# Side-chain changes in a nanobody against a tRNA-modifying enzyme

This site on a tRNA-modifying enzyme from Bacteroidota mixes nonpolar side chains, exposed backbone and charges of both signs. A binder must cover the nonpolar surface while replacing the hydrogen bonds that polar groups make with water. All structures and outcomes here are computed rather than measured.

Target: MSGPKGFKRSTPPLLCWEFCAKAFHDLPECDEYDQSTIVKNLKIGGFTKQSFIDWKGRTCAVVFTKGCNFRCSYCHNPSLVLKNQIKKMPDIDPDEILDYLKSRKDWLDGVVVTGGEPTLHIGLPEFLCKIKSLGLAVKLDTNGSNPCLLKELIAHELVDYVAMDIKTCLKKEAYNEITNCSDQNLIEKIQQSLEVLRSSGIDYQLRTTALPGHHTEAVMNELKQQFGGEHYVVQKFREGDVLGKYED

Starting nanobody: EVQLVESGGGVVQPGGSLRLSCAASGFAFSEAFMYWYRQAAGIERELIARIRPDGFTGYVDSVKGRFTISRDNSENTMYLQMNSLRAEDTGLYYCAKAKQASWFDEPLYIWGQGTLVTVSS

Structure prediction before any mutation:
């Protein structure tokens, strides 16, 4: 029954916008989301116009969102995470990014959305919807702390590939040591996100950055027993300008 | 150290064909994302075709169906087969390799010297 109201399904951003506004704000099962870390606007701190390393075998643009609910000492993006550094970074207008993507949509395969933690942003679903409407694929990098939103993004086909960090063994003390995150339910949320990925049929990768001094042989063996064989990679830690060198 | 050398340009009548080659050295060609650009007089370089390491190809509409990009990884060479050439295809044709850049950087390319294609009646 077509409404004479002028909405057509040939305009995916309008359909996605109506979905995203309702799904994100009105979902009661997302009440476990930590409101103290929600960024109510989409805040973008970095943009790589063309990358060949952030999505293997693909040409992509990379969008770096501001803000993270973790404070990993080895984070290589302290300017996207630390409050005093976030204030110094200008925001990039999402519409300017969408205009660039539109001008390059025949030359890009997709867009990687990463940064601090993209799932903190209420505006993320609408932004992804607009990217998808250009015919571009979406890879989401996430720490897995928001299983409710991750499930909705996948169910509504707003992402095509998920790279999810597994920071260390799924034990509360070990995770708190690496992430400095005080969420008492974090391990349960990570496990819920894993179940979402495993049951959805989406292409995904689980990844751990191996840190000297924390990811001992015993820790790495446990991780490989739990995640090894498929969809799991270990990344070597590289020293540099990391979050642990700063105070927040 | 990275070198891209184009060849195969020339003068051809409308409707004719040319095959351009781009000989590459100084990098892992089989892993590279490669491009053909062209530049008509007084106009900025325009991207006309691309090829991924896995062989996937892309073209602008104006050359779709007439041009075919290909690669031979054993010879470190990219090709552009140009058929049904038109006067508006006249220009300097460049082979290009994209470089990975840090965030905030503009995309960077390494260019060959170009090979001239002239389509005239």
């Amino acid at each position: 029954m077509s409404g004479p109201k002028g909405f057509k399904r040939s305009t995916p951003p309008l359909l996605c916008w109506e979905f995203c506004a309702k799904a994100f704000h009105d979902l009661p099962e997302c009440d476990e989301y930590d409101q103290s870390t929600i960024v109510k606007n989409l805040k973008i701190g970095g943009f790589t116009k063309q990358s060949f390393i952030d999505w293997k075998g693909r040409t992509c643009a990379v969008v770096f969102t501001k803000g993270c609910n973790f404070r990993c000492s080895y984070c290589h993006n302290p300017s996207l995470v630390l409050k005093n550094q976030i204030k110094k970074m200008p925001d990039i207008d999402p519409d300017e990014i969408l205009d660039y993507l539109k001008s390059r949509k025949d030359w890009l395969d997709g867009v990687v959305v990463t940064g601090g933690e993209p799932t903190l942003h209420i505006g993320l679903p609408e932004f992804l919807c607009k990217i998808k409407s250009l015919g571009l694929a979406v890879k989401l990098d996430t720490n897995g702390s928001n299983p409710c939103l991750l499930k909705e993004l996948i169910a509504h086909e707003l992402v095509d590939y998920v790279a999810m960090d597994i920071k260390t063994c799924l034990k509360k003390e070990a995770y708190n040591e690496i992430t400095n995150c005080s969420d008492q339910n974090l391990i349960e949320k990570i496990q819920q996100s894993l179940e979402v990925l495993r049951s959805s049929g989406i292409d995904y990768q689980l990844r751990t950055t191996a840190l000297p001094g924390h990811h001992t042989e015993a820790v790495m063996n446990e991780l490989k027993q739990q995640f090894g064989g498929e969809h799991y990679v270990v990344q070597k830690f590289r020293e540099g300008d990391v979050l642990g060198k700063y105070e927040d | 150290e990275v070198q891209l050398v184009e060849s195969g340009g020339g003068v051809v009548q409308p409707g004719g064909s040319l095959r351009l080659s781009c000989a590459a050295s100084g990098f892992a060609f089989s892993e590279a994302f490669m491009y053909w650009y062209r530049q008509a007089a007084g106009i900025e370089r325009e991207l006309i075709a691309r090829i991924r390491p896995d062989g996937f190809t892309g073209y602008v509409d104006s050359v779709k169906g007439r041009f075919t990009i290909s690669r031979d990884n054993s010879e470190n060479t990219m090709y552009l087969q140009m058929n049904s050439l038109r006067a508006e295809d006249t220009g300097l044709y460049y082979c290009a390799k994209a470089k990975q850049a840090s965030w905030f950087d503009e995309p960077l390319y390494i260019w060959g010297q170009g090979t001239l294609v002239t389509v005239s009646s």

Numbering is sequential along each chain. Each variant is compared with the template, the best design so far. Changed residues always belong to the nanobody, and their partners to the target.

## 1. Arg50 to Met, Phe104 to Glu, Pro107 to Arg

In CDR2, Arg50 lies against Trp107 and pairs with Asp109. In CDR3, Phe104 touches Ile92 and makes a backbone hydrogen bond with Phe47, while Pro107 meets Lys49 and Gln50. The variant ranks far worse. No reliable pose emerges, plausibly because a salt bridge is removed and charges replace nonpolar contacts.

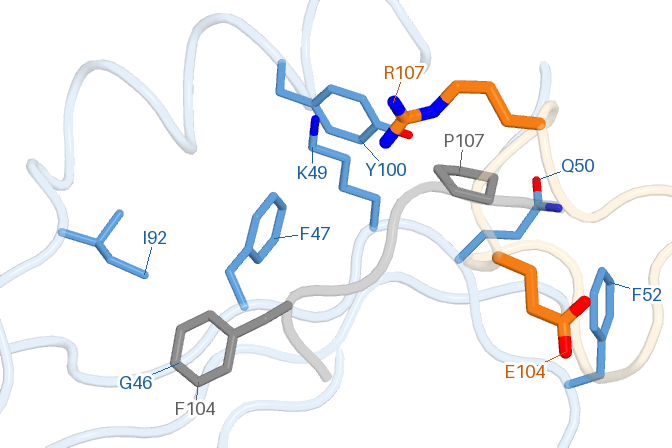
Phe104 to Glu and Pro107 to Arg, overlaid on the template pose near Phe47, Lys49 and Ile92, with old side chains gray, new ones orange and target residues blue. Throughout, dashed lines are the polar contacts of just the one model drawn; the description keeps to bonds found in a majority of the models.

## 2. Ala98 to Pro, Asp105 to Glu

In CDR3, Ala98 touches Phe52, and Asp105 has no steady partner. Predicted binding is greatly improved, and this becomes the template. Pro98 keeps the contact and Glu105 grazes Lys49. Proline may stiffen the loop, but neither change is isolated.

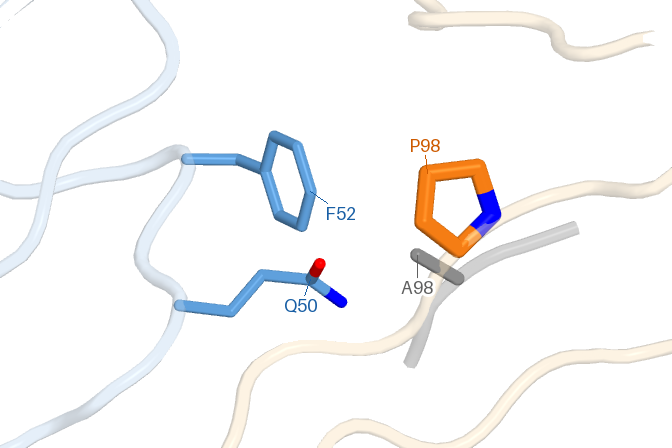
Ala98 to Pro beside target Gln50 and Phe52.

## 3. Phe56 to Trp, Ala101 to Ser, Trp103 to Ile

Phe56 in CDR2 touches Pro4. In CDR3, Ala101 bonds backbone to backbone with Gln50, and Trp103 contacts Gly46, Phe64, Leu80 and Met89. The calculation favors the variant, which is carried forward. Trp56 meets Lys5, Ser101 retains the bond, and Ile103 reaches only Gly46 and Phe64. Nanobody Tyr35 and Tyr37 newly engage target Trp107, perhaps compensating.

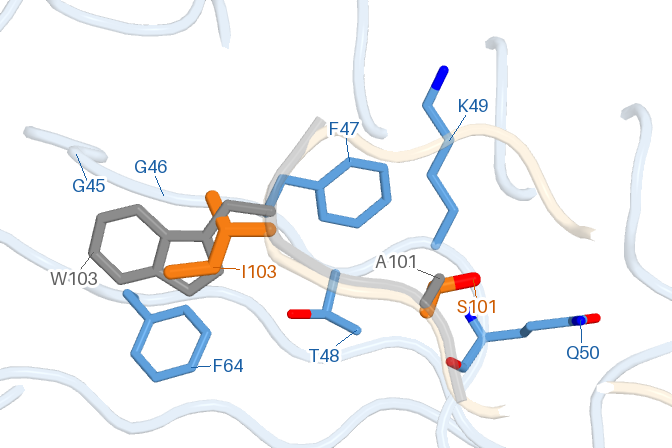
Trp103 to Ile and Ala101 to Ser near target Gly46, Gln50 and Phe64.

## 4. Tyr35 to Phe, Glu106 to Asp, Leu108 to Gly

Tyr35 in CDR1 rests on Trp107. In CDR3, Glu106 pairs with Lys49, and the Leu108 backbone bonds to Gln50. Predicted binding is sharply reduced. The pose shifts: Phe35 meets Phe52, Asp106 trades the salt bridge for a bond to the Lys49 backbone, Gly108 disengages, and nanobody Tyr37 loses Trp107. Glycine may loosen the loop.

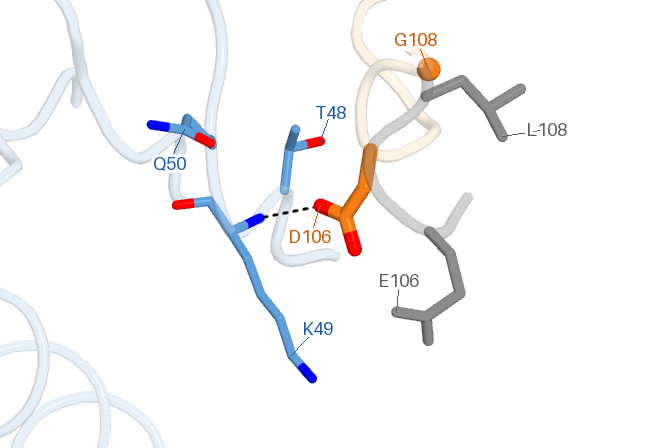
Glu106 to Asp and Leu108 to Gly near target Lys49 and Gln50, with the template overlaid on the new pose.

## 5. Ala28 to Thr, Ile103 to Trp, Leu108 to Lys

Ala28 in CDR1 lacks a steady partner, Ile103 touches Gly46 and Phe64, and Leu108 bonds to Gln50. These changes are expected to enhance affinity and enter the template. Thr28 stays free, Lys108 keeps the backbone bond, Trp103 regains Leu80 and Met89, and nanobody Phe104 settles against Phe47. Fuller nonpolar packing is a likely contributor.

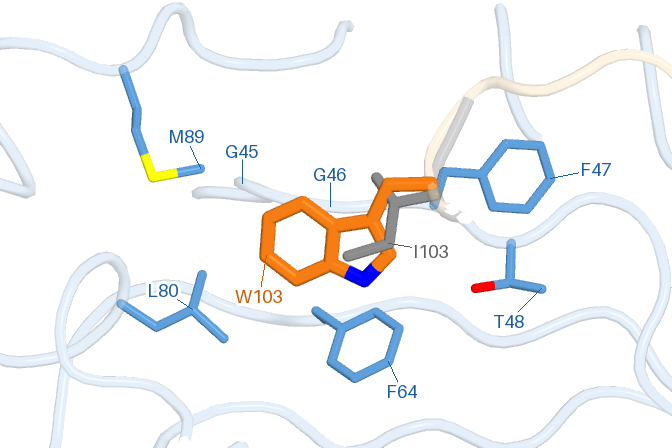
Ile103 to Trp among target Phe64, Leu80 and Met89.

## 6. Phe104 to Leu, Glu106 to Asp, Tyr109 to Phe

Phe104 covers Gly46, Phe47 and Ile92, Glu106 pairs with Lys49, and Tyr109 in CDR3 hydrogen-bonds to Arg104 and Trp107. The variant ranks worse. Asp106 keeps the salt bridge and Leu104 the backbone bond, but the leucine packs only against Ile92, and Phe109 merely brushes Gln50. The lost ring or hydroxyl may be responsible.

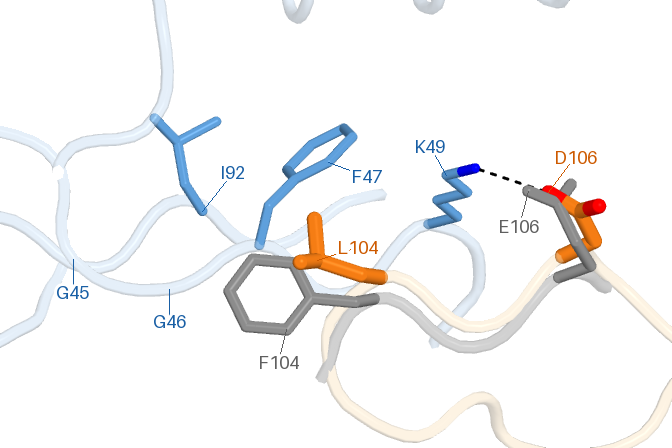
Phe104 to Leu and Glu106 to Asp near target Phe47, Lys49 and Ile92.

## 7. Tyr35 to Phe, Ser102 to Arg, Glu106 to Asp

Tyr35 contacts Trp107, Ser102 in CDR3 skims Phe47 and Thr48, and Glu106 pairs with Lys49. Predicted binding is essentially unchanged, and the template stays. The replacements keep these partners, although nanobody Lys108 loses its bond to Gln50. This tolerance suggests that glycine was the main liability in variant 4.

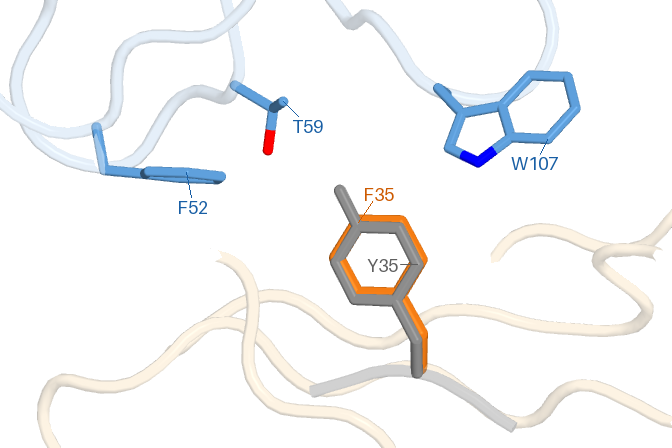
Tyr35 to Phe near target Phe52 and Trp107.

## 8. Gln100 to His, Trp103 to Val, Pro107 to Asp

Gln100 in CDR3 hydrogen-bonds to Ser51 and the Phe52 backbone, Trp103 covers the Phe64 patch, and Pro107 touches Lys49, Gln50 and Arg104. The calculation strongly disfavors the variant. Without a dependable pose, lost nonpolar packing and hydrogen bonding are only possible causes.

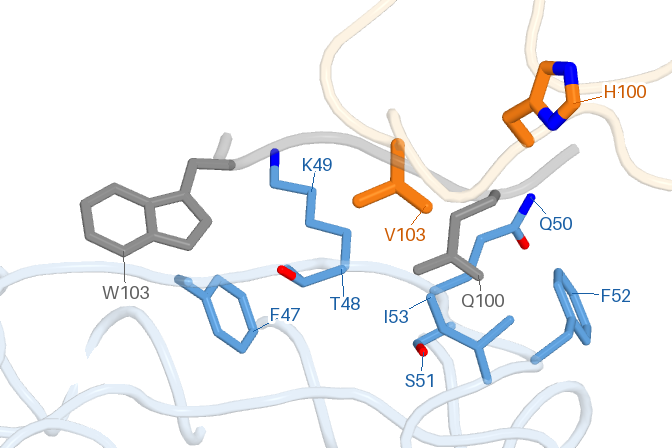
Trp103 to Val and Gln100 to His, overlaid on the template pose near target Phe47, Ser51 and Phe52.

## 9. Tyr35 to Arg, Arg50 to Phe, Asp54 to Tyr

Tyr35 and Arg50 touch Trp107. Arg50 also pairs with Asp109 and bonds to the target backbone at Asp106 and Leu108, while Asp54 in CDR2 pairs with Arg58. The changes are predicted to be severely damaging. The nanobody cannot be placed with confidence, possibly because aromatic rings cannot replace the salt bridges.

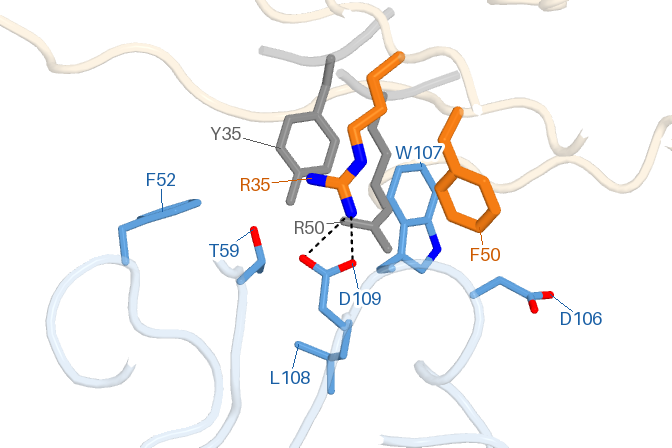
Arg50 to Phe and Tyr35 to Arg near target Trp107 and Asp109.

## 10. Phe33 to Tyr, Trp56 to Arg, Ser101 to Gly

Phe33 in CDR1 lies against Phe52, Gly57 and Arg58, Trp56 now grazes Asp109, and Ser101 contacts Gln50. The variant ranks far worse. Tyr33 bonds to the Gly57 and Arg58 backbone, Arg56 brushes Gly57, and Gly101 keeps only its backbone bond. Contacts with target Asp106 and Trp107 thin out, which may outweigh the new bonds.

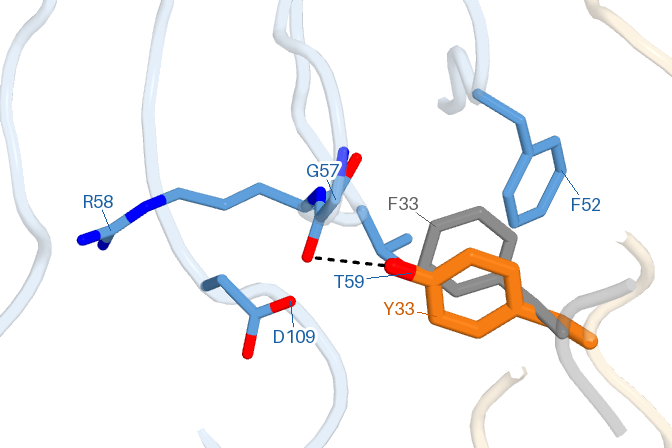
Phe33 to Tyr beside target Phe52, Gly57 and Arg58.

## 11. Arg52 to Tyr, Gln100 to Asp, Ser101 to Ala

Arg52 in CDR2 pairs with Asp109 but sits against the like-charged Arg58. Gln100 bonds to Ser51, and Ser101 to Gln50. The changes are expected to reduce affinity greatly. Tyr52 hydrogen-bonds to Thr59 and Asp109, Asp100 loses Ser51, and Ala101 keeps the backbone bond. The missing salt bridge and diminished contact with target Trp107 may also contribute.

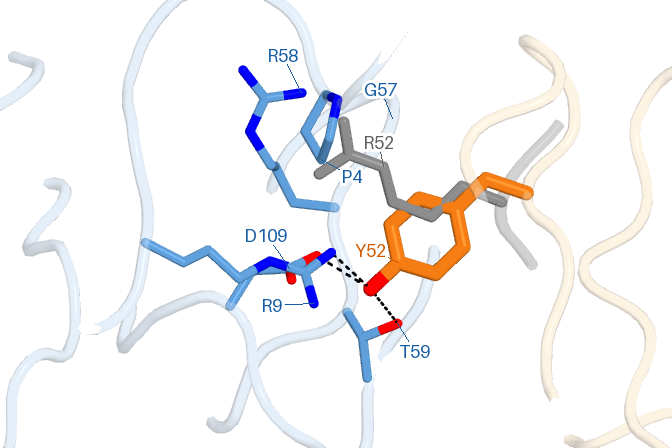
Arg52 to Tyr near target Arg58, Thr59 and Asp109.

## 12. Ser102 to Asn, Trp103 to Tyr, Tyr109 to Asp

Ser102 skims Phe47 and Thr48, Trp103 covers the Phe64 patch, and Tyr109 bonds to Arg104 and Trp107. Predicted binding is much reduced. Asn102 grazes Thr48, Tyr103 reaches only Phe64, and nanobody Asp109 just brushes Gln50. The smaller side chains at 103 and 109 probably fall short of their former partners.

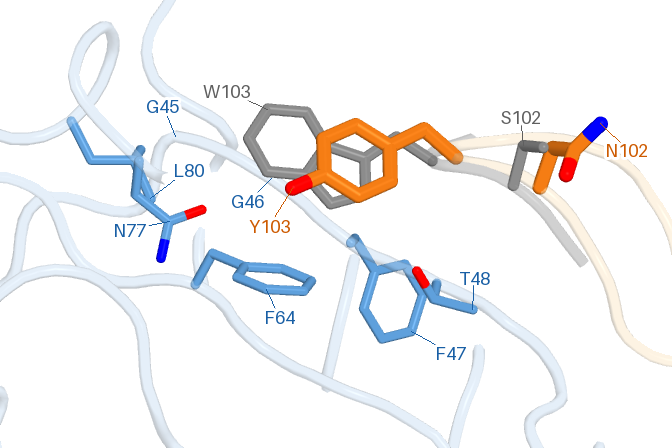
Trp103 to Tyr and Ser102 to Asn near target Thr48, Phe64 and Leu80.

## 13. Phe33 to His, Ser102 to Lys, Tyr109 to Lys

Phe33 contacts Phe52, Gly57 and Arg58, Ser102 skims Phe47 and Thr48, and Tyr109 bonds to Arg104 and Trp107. The variant is heavily disfavored by the calculation. His33 gains a bond to Thr59, Lys102 stays peripheral, and Lys109 only grazes Trp107. Losing the tyrosine's bonds and making position 33 more polar may both be costly.

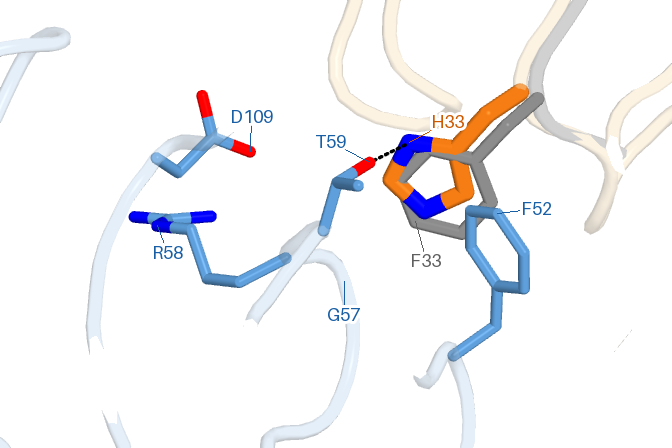
Phe33 to His beside target Phe52, Arg58 and Thr59.

## 14. Tyr35 to Phe, Pro98 to Ala, Tyr109 to Gln

Tyr35 touches Trp107, Pro98 meets Phe52, and Tyr109 bonds to Arg104 and Trp107. This combination ranks far worse. Phe35 and Ala98 keep their partners, but Gln109 lacks the hydrogen bonds, and nanobody Phe104 no longer packs against Phe47. A more flexible loop could compound these losses.

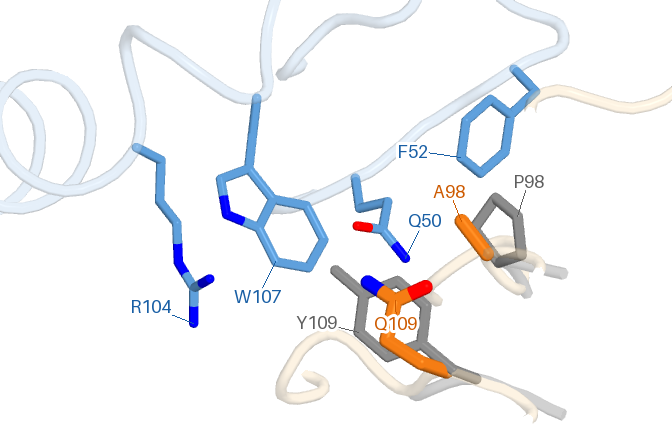
Tyr109 to Gln and Pro98 to Ala near target Phe52, Arg104 and Trp107.

## What the target wants from a binder

Variant 5 is the best design and ranks far better than the start. It carries Thr28, Trp56, Pro98, Ser101, Glu105 and Lys108.

Final nanobody: EVQLVESGGGVVQPGGSLRLSCAASGFTFSEAFMYWYRQAAGIERELIARIRPDGWTGYVDSVKGRFTISRDNSENTMYLQMNSLRAEDTGLYYCAKPKQSSWFEEPKYIWGQGTLVTVSS

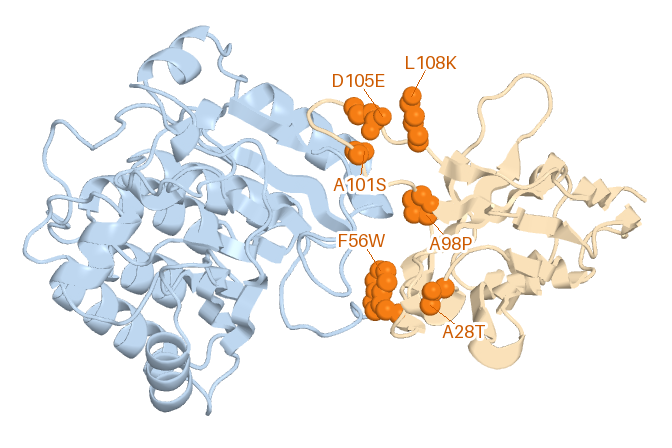
The final complex, with the target pale blue, the nanobody pale orange and side chains that differ from the start as orange spheres.

The predictions favor a CDR3 that bonds to the target backbone at Phe47 and Gln50 and presents large aromatics, Trp103 and Phe104, although isoleucine at 103 appears in one improved variant. They also favor Pro98 against target Phe52, Pro107 against Lys49, hydrogen bonds from Gln100 and Tyr109, and an acidic residue at 106. Elsewhere, the preferred nanobody has Phe33 against target Phe52, aromatics at 35 and 37 against Trp107, arginines at 50 and 52 facing Asp109, and Asp54 facing Arg58.

Because changes come in groups, these individual roles are inferred. The calculations argue against removing the CDR2 salt bridges, placing charges at nanobody positions 104 or 107, introducing glycine at 101 or 108, and replacing Tyr109.